The surface we are looking at is a patch of helices, with strands and a loop beside them, on a winged helix DNA-binding protein from Clostridium botulinum, or possibly one domain of it. A nanobody covers that patch.

Here is the target: MESHIFLKDIAKGLNNISWDILSMLKANEKLSYGNIKDKLNISQNKVSKELARLEGALLIDSKRDEVDARVYVFTLTENGFKILDNK

And here is the starting nanobody: QVQLVESGGGLVQAGDSLRLSCAASGRTDSIEYMAWFRQAPGKEREFVAAIFWSDGSTYYADSVRGRFTISKDNAKNTVNLRMNSLKSEDTAIYYCAANVVFYDDDSGNLIMKKYWGQGTQVTVSS

Here is the predicted structure of the unmutated complex.
């Protein structure tokens, strides 16, 4: 099975919040949790759940910030870029 | 601070099942969700599954969906990962993580912080 066919199936399971997060991460190299929360203007619980969904779909990664290692930031994966290109 | 202790790893055959447990202690009232990650030799650490403390909602990596089940017990301080139909690709060190989101005065915004266990080795032979 080719990777873009697999991405097409993943895309069918994404909601508007999913696409908003992916789009903002494409527009910005990396965003903190708070940055994402501010841009979405939805509950903390919904932000956290959607980030977990996208991480499970291998569309985003979380990693320690280079400046403040207490903090995790979010970035697109290769598949995250690809799924947006095929939207 | 949150302390996490994983257990239940081991050597199994492909097709077997295994159950991992993660016990949380310390300031556990601040945990938003618990998760399992894994790291195979030569690879980046990757998300496996998460369970939310408040309502028990679960999320899975596509590679494990339908085979792995994350759950929490009634004590709310222990999370389990039942792994069925194990494959050689599942060989990894499995890490428990506790995710906390709080307002950080220094940054003036919400931040996400993760606490990690020491990891437990799962080896699946074919």
């Amino acid at each position: 099975m080719e990777s873009h066919i697999f991405l097409k199936d993943i895309a069918k399971g994404l909601n508007n919040i999913s696409w908003d997060i992916l789009s903002m991460l494409k527009a910005n190299e990396k965003l903190s949790y708070g940055n994402i929360k501010d841009k979405l203007n939805i509950s903390q619980n919904k932000v956290s759940k959607e980030l977990a969904r996208l991480e499970g779909a291998l569309l985003i990664d979380s990693k320690r910030d280079e400046v403040d290692a207490r903090v995790y930031v979010f970035t697109l994966t290769e598949n995250g870029f690809k799924i947006l290109d095929n939207k | 601070q949150v302390q996490l202790v994983e257990s239940g790893g081991g050597l199994v055959q492909a097709g077997d099942s295994l159950r991992l447990s993660c016990a949380a202690s310390g300031r556990t009232d601040s945990i938003e969700y618990m998760a399992w990650f894994r790291q195979a030799p030569g690879k980046e650490r990757e998300f496996v599954a998460a369970i939310f403390w408040s309502d028990g909602s679960t999320y899975y990596a596509d590679s494990v969906r339908g085979r792995f089940t994350i759950s929490k017990d009634n004590a709310k301080n222990t999370v389990n990962l039942r792994m069925n139909s194990l494959k050689s690709e599942d060989t990894a060190i499995y890490y428990c993580a506790a995710n906390v989101v709080f307002y950080d005065d220094d940054s003036g915004n919400l931040i996400m912080k993760k606490y990690w266990g020491q990891g437990t080795q799962v080896t699946v032979s074919s």

Nothing here is measured; all structures and binding effects are computational predictions. Residues are numbered sequentially along each chain, without an antibody numbering scheme.

At the outset, the binder's CDR2 sits over the target's K49, A52 and R53, with E32 of CDR1 nearby at Q44 and S48. CDR3 spreads across the target's Y33, G34, Y72 and F74, and the framework reaches its E55 and G56. Every substitution is in the binder, and each candidate is built on and compared with the best design so far, the incumbent.

We begin with S54T/D55Y/L110F/K114I, which is predicted to make binding far weaker. In the incumbent, S54 grazes the target's N45, D55 forms a salt bridge with its K49, and L110 and K114 rest against its Y33 and Y72, respectively. The candidate has no reliable placement, so we cannot inspect new contacts or single out a cause.

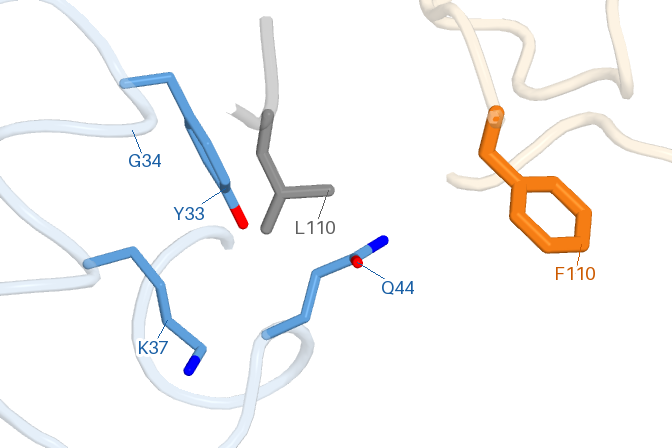
L110F is overlaid on the incumbent's pose near target Y33, G34 and K37, with the old side chain gray, the new one orange and target residues blue. Throughout, dashed lines are the polar contacts of just the one model drawn; a bond that most other predictions lack is treated as absent in the text.

Against the target, E32R/D55L/S57I makes for a much worse binder in the prediction. Again, no trustworthy pose emerges. Leucine and isoleucine cannot reproduce the polar bonds that D55 and S57 make with the target's K49, and arginine reverses the charge facing its Q44 and S48. Any of these could contribute.

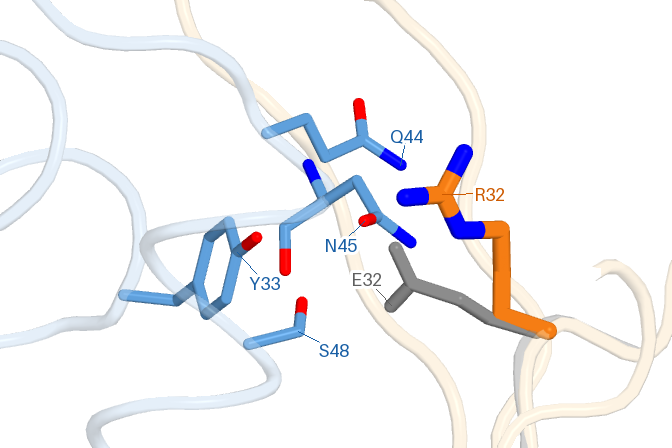
E32R is overlaid on the incumbent's pose beside target Q44, N45 and S48.

In the E32H variant, modelled recognition of the target is poorer. Histidine keeps the hydrogen bond to the target's S48 and leans on its N45, while the binder's Y33 gains contact with S48. But the bond to the target's Q44 goes, and I infer that a neutral ring suits this polar spot less well than a carboxylate.

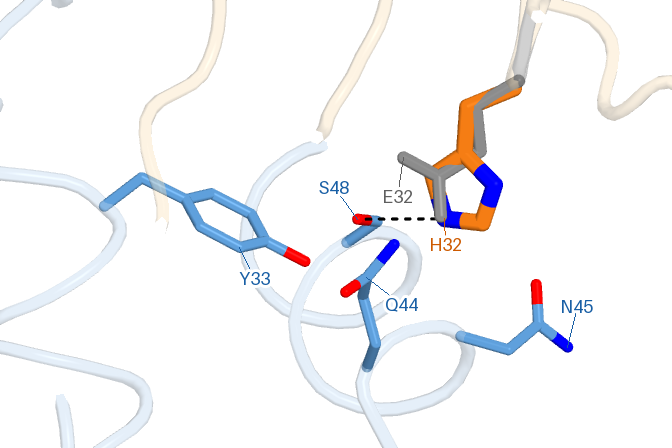
E32H is shown with target Q44, N45 and S48.

Our model estimates that S57D/N109T/L110V leaves binding about the same. In CDR2, D57 turns a hydrogen bond with the target's K49 into a salt bridge. In CDR3, V110 preserves leucine's contacts, but T109 gives up the hydrogen bond to the target's D38, and the binder's M112 loses its backbone bond to target Y72. Gains and losses may be cancelling.

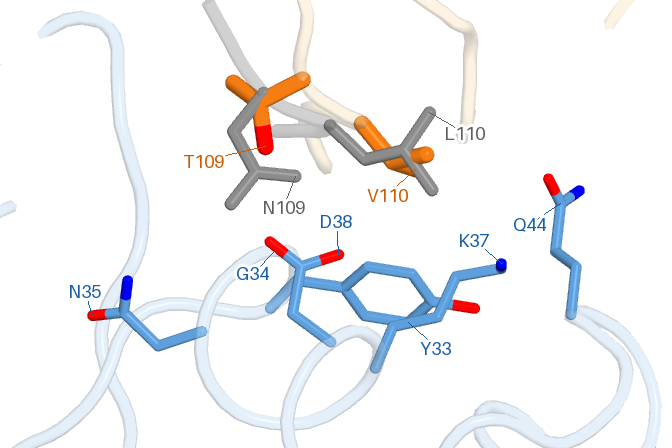
L110V and N109T are shown with target Y33, G34, K37 and D38.

Assuming the binder acquires F52Y, the complex is expected to be less stable. In CDR2, phenylalanine lies against the target's S48, K49 and A52. Tyrosine adds a hydrogen bond to its N45 but retains only K49 of those three, and the binder's Y59 slips off K49. The new bond apparently does not pay for the lost packing.

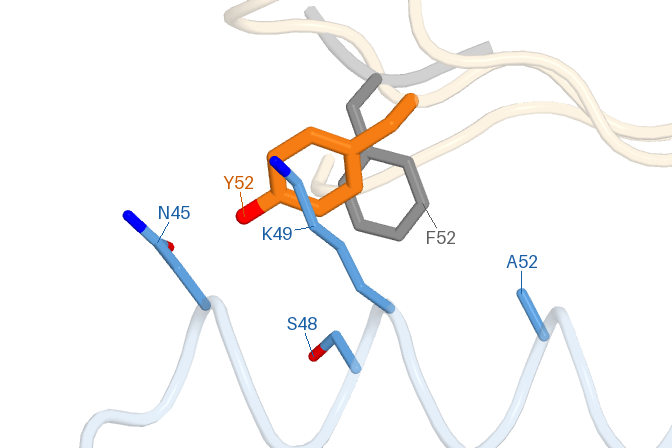
F52Y is shown among target N45, S48, K49 and A52.

For the S57D variant, the predicted strength of binding grows. Aspartate lies along the target's K49 and pairs with its charge, joining the binder's D55 at that lysine. This substitution stands alone, so it earns the credit, and it suggests that N109T/L110V offset the benefit earlier. We carry S57D forward as the incumbent.

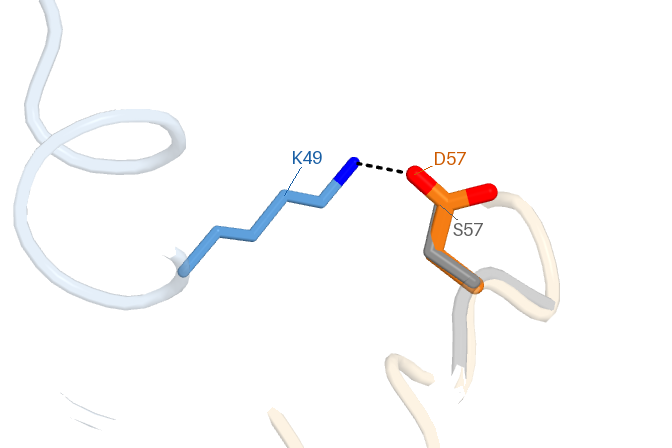
S57D is shown next to target K49.

D55N/Y59H/I111V makes computed binding weaker. Neutral N55 cannot keep the salt bridge to the target's K49. The smaller H59 holds on to the target's R53 but leaves K49 and A52, while V111 meets target V71 just as isoleucine does. New contacts elsewhere, including a salt bridge from binder K113 to target D68, seem insufficient to offset the CDR2 losses.

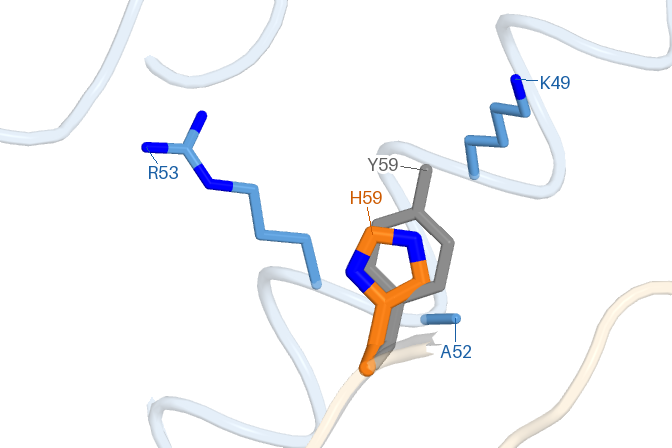
Y59H is shown with target K49, A52 and R53.

E32R/F52L/D104G makes for a far worse predicted binder, with no dependable pose. It removes the acid facing the target's Q44 and S48, the ring over its K49 and A52, and the CDR3 acid that pairs with its R70. We cannot separate their effects.

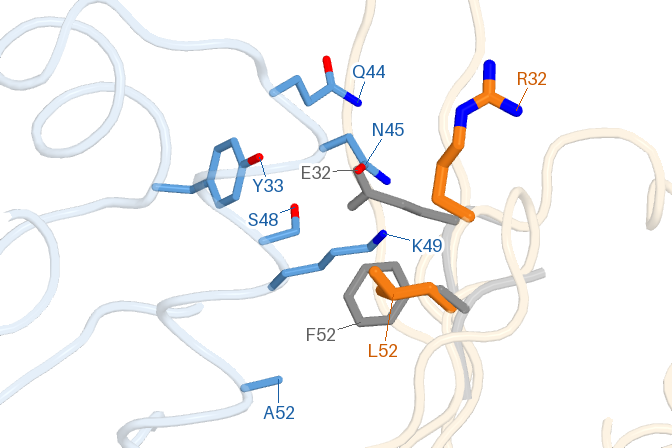
F52L and E32R are overlaid on the incumbent's pose near target Q44, S48, K49 and A52.

With E32D/Y33I/I111S/K113R, predicted recognition of the target is better. In CDR1, the shorter D32 keeps the hydrogen bond to the target's S48, though not to Q44, and I33 settles against S48. In CDR3, S111 still meets the target's V71, and R113 lies against its R70 despite their like charges.

Elsewhere, binder S54 gains a hydrogen bond to target N45, and binder K114 a salt bridge to target E55. These may outweigh some packing lost by the binder's F47, F52 and Y59. No single substitution can claim the gain, and all four enter the incumbent.

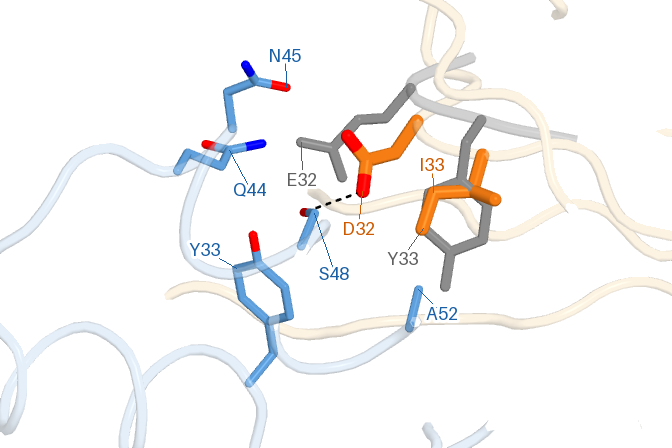
E32D and Y33I are shown with target Q44, N45 and S48.

The model estimates that F102Y makes essentially no difference to binding. Either ring only brushes the target's V71, so the added hydroxyl probably has little to do at this edge of CDR3. The incumbent stays.

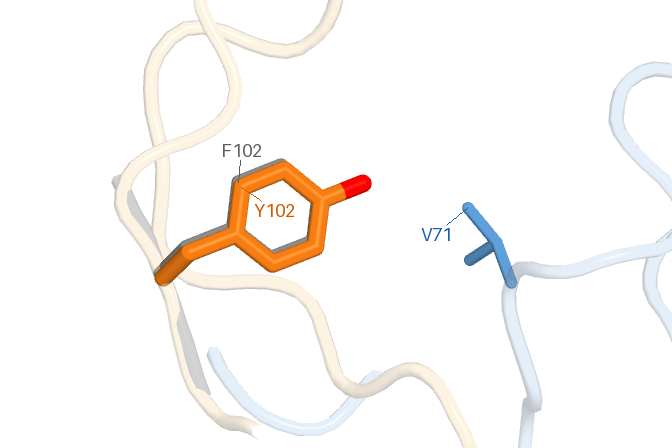
F102Y is shown beside target V71.

If the binder acquires I33V/F102Y/M112W, the complex is predicted to be more stable. V33 eases away from the target's S48, and Y102 makes no lasting contact. Tryptophan keeps methionine's contacts with the target's Y33, Y72 and F74 and extends to its S62, while binder R113 gains contact with Y72. The backbone bonds from binder positions 110 and 112 are lost.

A broad ring on an aromatic patch is the likeliest explanation, since F102Y alone changes little, but we cannot separate M112W from I33V. All three are carried forward.

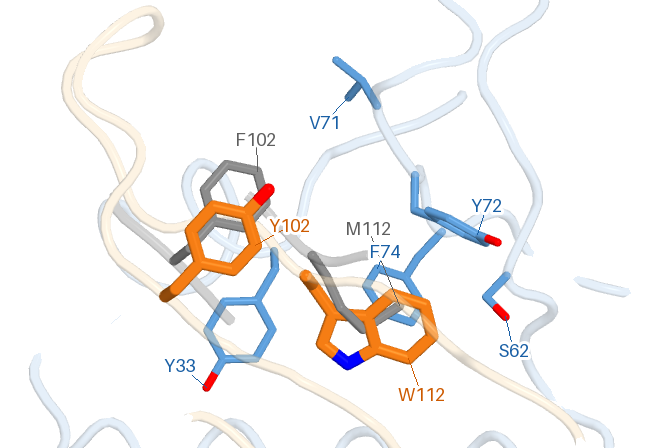
M112W and F102Y are shown with target Y33, S62, V71, Y72 and F74.

For the D55Y variant, the computed strength of binding shrinks. In this incumbent, D55 both hydrogen-bonds to the target's N45 and pairs with its K49. Tyrosine merely rests against N45. This is a direct test of the position, and it suggests that bulk cannot stand in for the short acid.

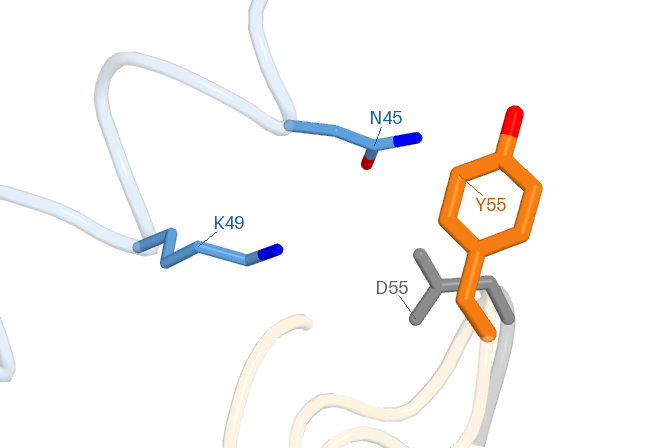
D55Y is shown with target N45 and K49.

F52Q/Y59E/W112V is expected to make binding much weaker. The pose moves, and Q52 leaves the target's K49 and A52 for its N45. V112 regains a backbone bond to target Y72, but its side chain covers only Y33 of the aromatic patch. E59 does form a salt bridge with the target's R53, which apparently cannot compensate in a design stripped of three rings.

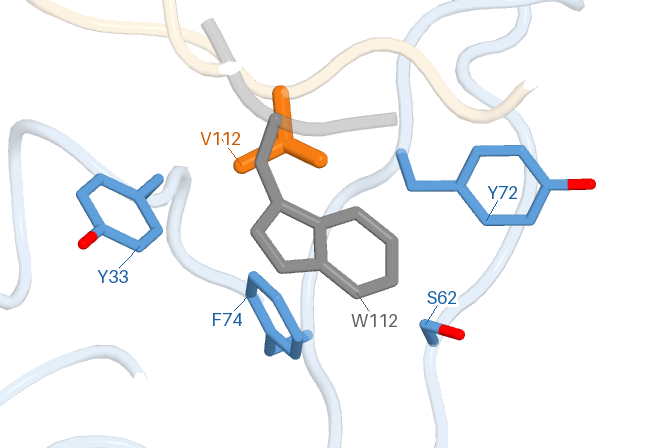
W112V is shown with target Y33, S62, Y72 and F74.

D32E/N109T/L110V makes for a far worse binder in the model. The nanobody shifts, E32 and T109 lose their hydrogen bonds to the target's S48 and D38, and V110 keeps target Y33 but loses K37. Glutamate bonds well at position 32 in the starting design, so its effect may depend on its neighbours. The CDR3 pair is suspect for a second time.

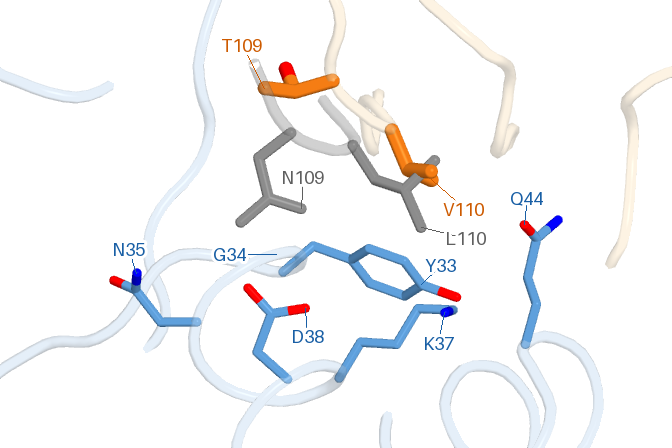
L110V and N109T are shown near target Y33, G34, K37 and D38.

In the V33A/F52W/D55E/Y59L variant, modelled recognition is much poorer. In an altered pose, A33 is out of contact, W52 spans the target's S48, K49 and A52, and L59 still meets its R53. E55 keeps the negative charge yet loses both the salt bridge to target K49 and the hydrogen bond to N45. Side-chain length may therefore matter too, though that is not isolated here.

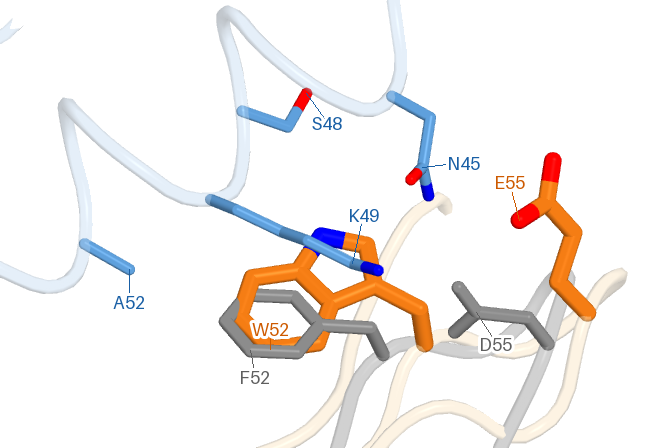
F52W and D55E are shown with target N45, S48, K49 and A52.

Our model estimates that D32T/F52V/S54G/L110M greatly diminishes binding. T32 and G54 give up the hydrogen bonds to the target's S48 and N45, V52 no longer reaches its A52, and M110 loses its K37. The binder also sits differently, plausibly because its grip loosens in all three loops.

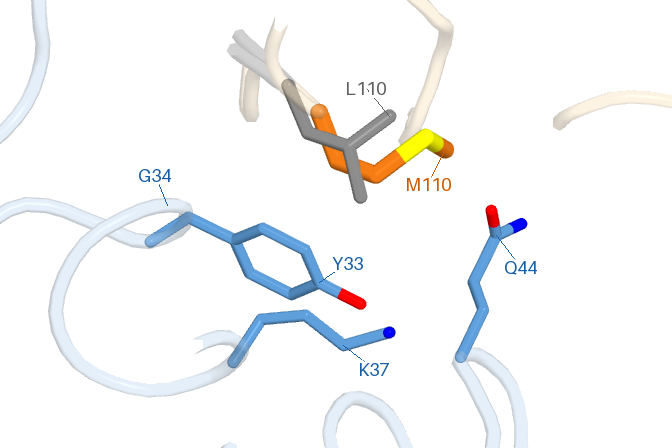
L110M is shown with target Y33, G34 and K37.

With D55N/Y59N/L110I/K114N, the complex is expected to be far less stable. The asparagines replace the binder's charged partners for target K49 and E55 and the ring against target R53, while isoleucine reshapes the side chain beside target Y33. No credible pose is found, so these remain possible causes only.

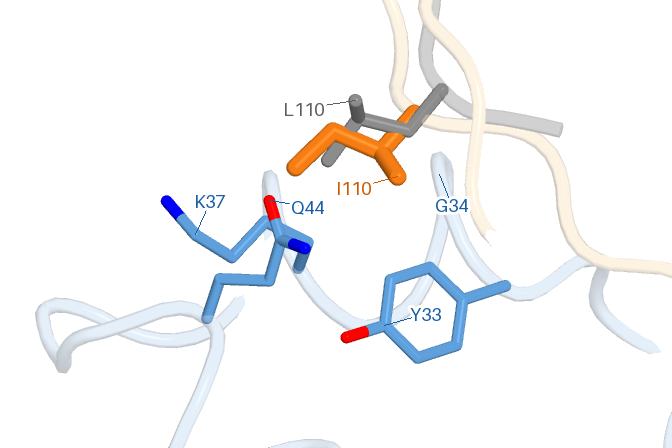
L110I is overlaid on the incumbent's pose near target Y33, G34 and K37.

That leaves the eleventh candidate as the best overall, carrying E32D/Y33V/S57D/F102Y/I111S/M112W/K113R relative to the start. It is predicted to bind far better than the starting nanobody, with a confidently modelled interface.

Here is its sequence: QVQLVESGGGLVQAGDSLRLSCAASGRTDSIDVMAWFRQAPGKEREFVAAIFWSDGDTYYADSVRGRFTISKDNAKNTVNLRMNSLKSEDTAIYYCAANVVYYDDDSGNLSWRKYWGQGTQVTVSS

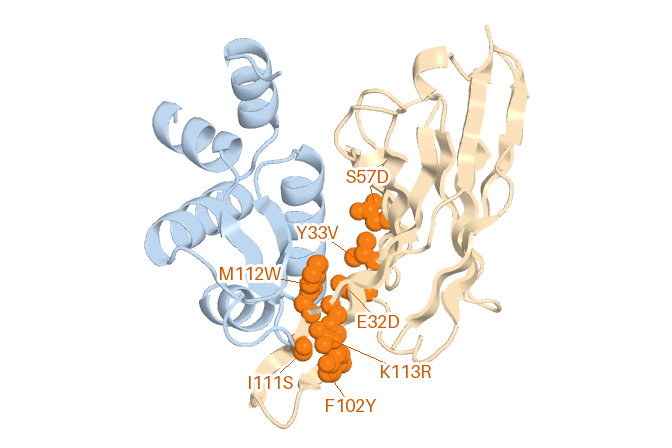
The final complex has the target in pale blue, the binder in pale orange and the side chains that differ from the start as orange spheres.

So what does this target want? The predictions favor short acids at binder positions 55 and 57, facing the target's K49, with D57 also reaching R53 in the final design. They favor phenylalanine at 52, over the target's K49 and A52. These choices have direct support from single substitutions, as does an acid over histidine at 32, where the best design offers aspartate to target S48.

On evidence from combined substitutions, they favor tryptophan at 112 against the target's Y33, Y72 and F74. They also favor keeping the binder's S54 at target N45, Y59 at R53, N109 at D38, L110 at Y33 and K37, and K114 at E55. Binder position 102 accepts either phenylalanine or tyrosine.

The predictions argue against removing the acids around the target's K49, putting histidine or arginine at binder position 32, and trading well-seated rings for smaller or more polar side chains, even when the trade adds a hydrogen bond or salt bridge.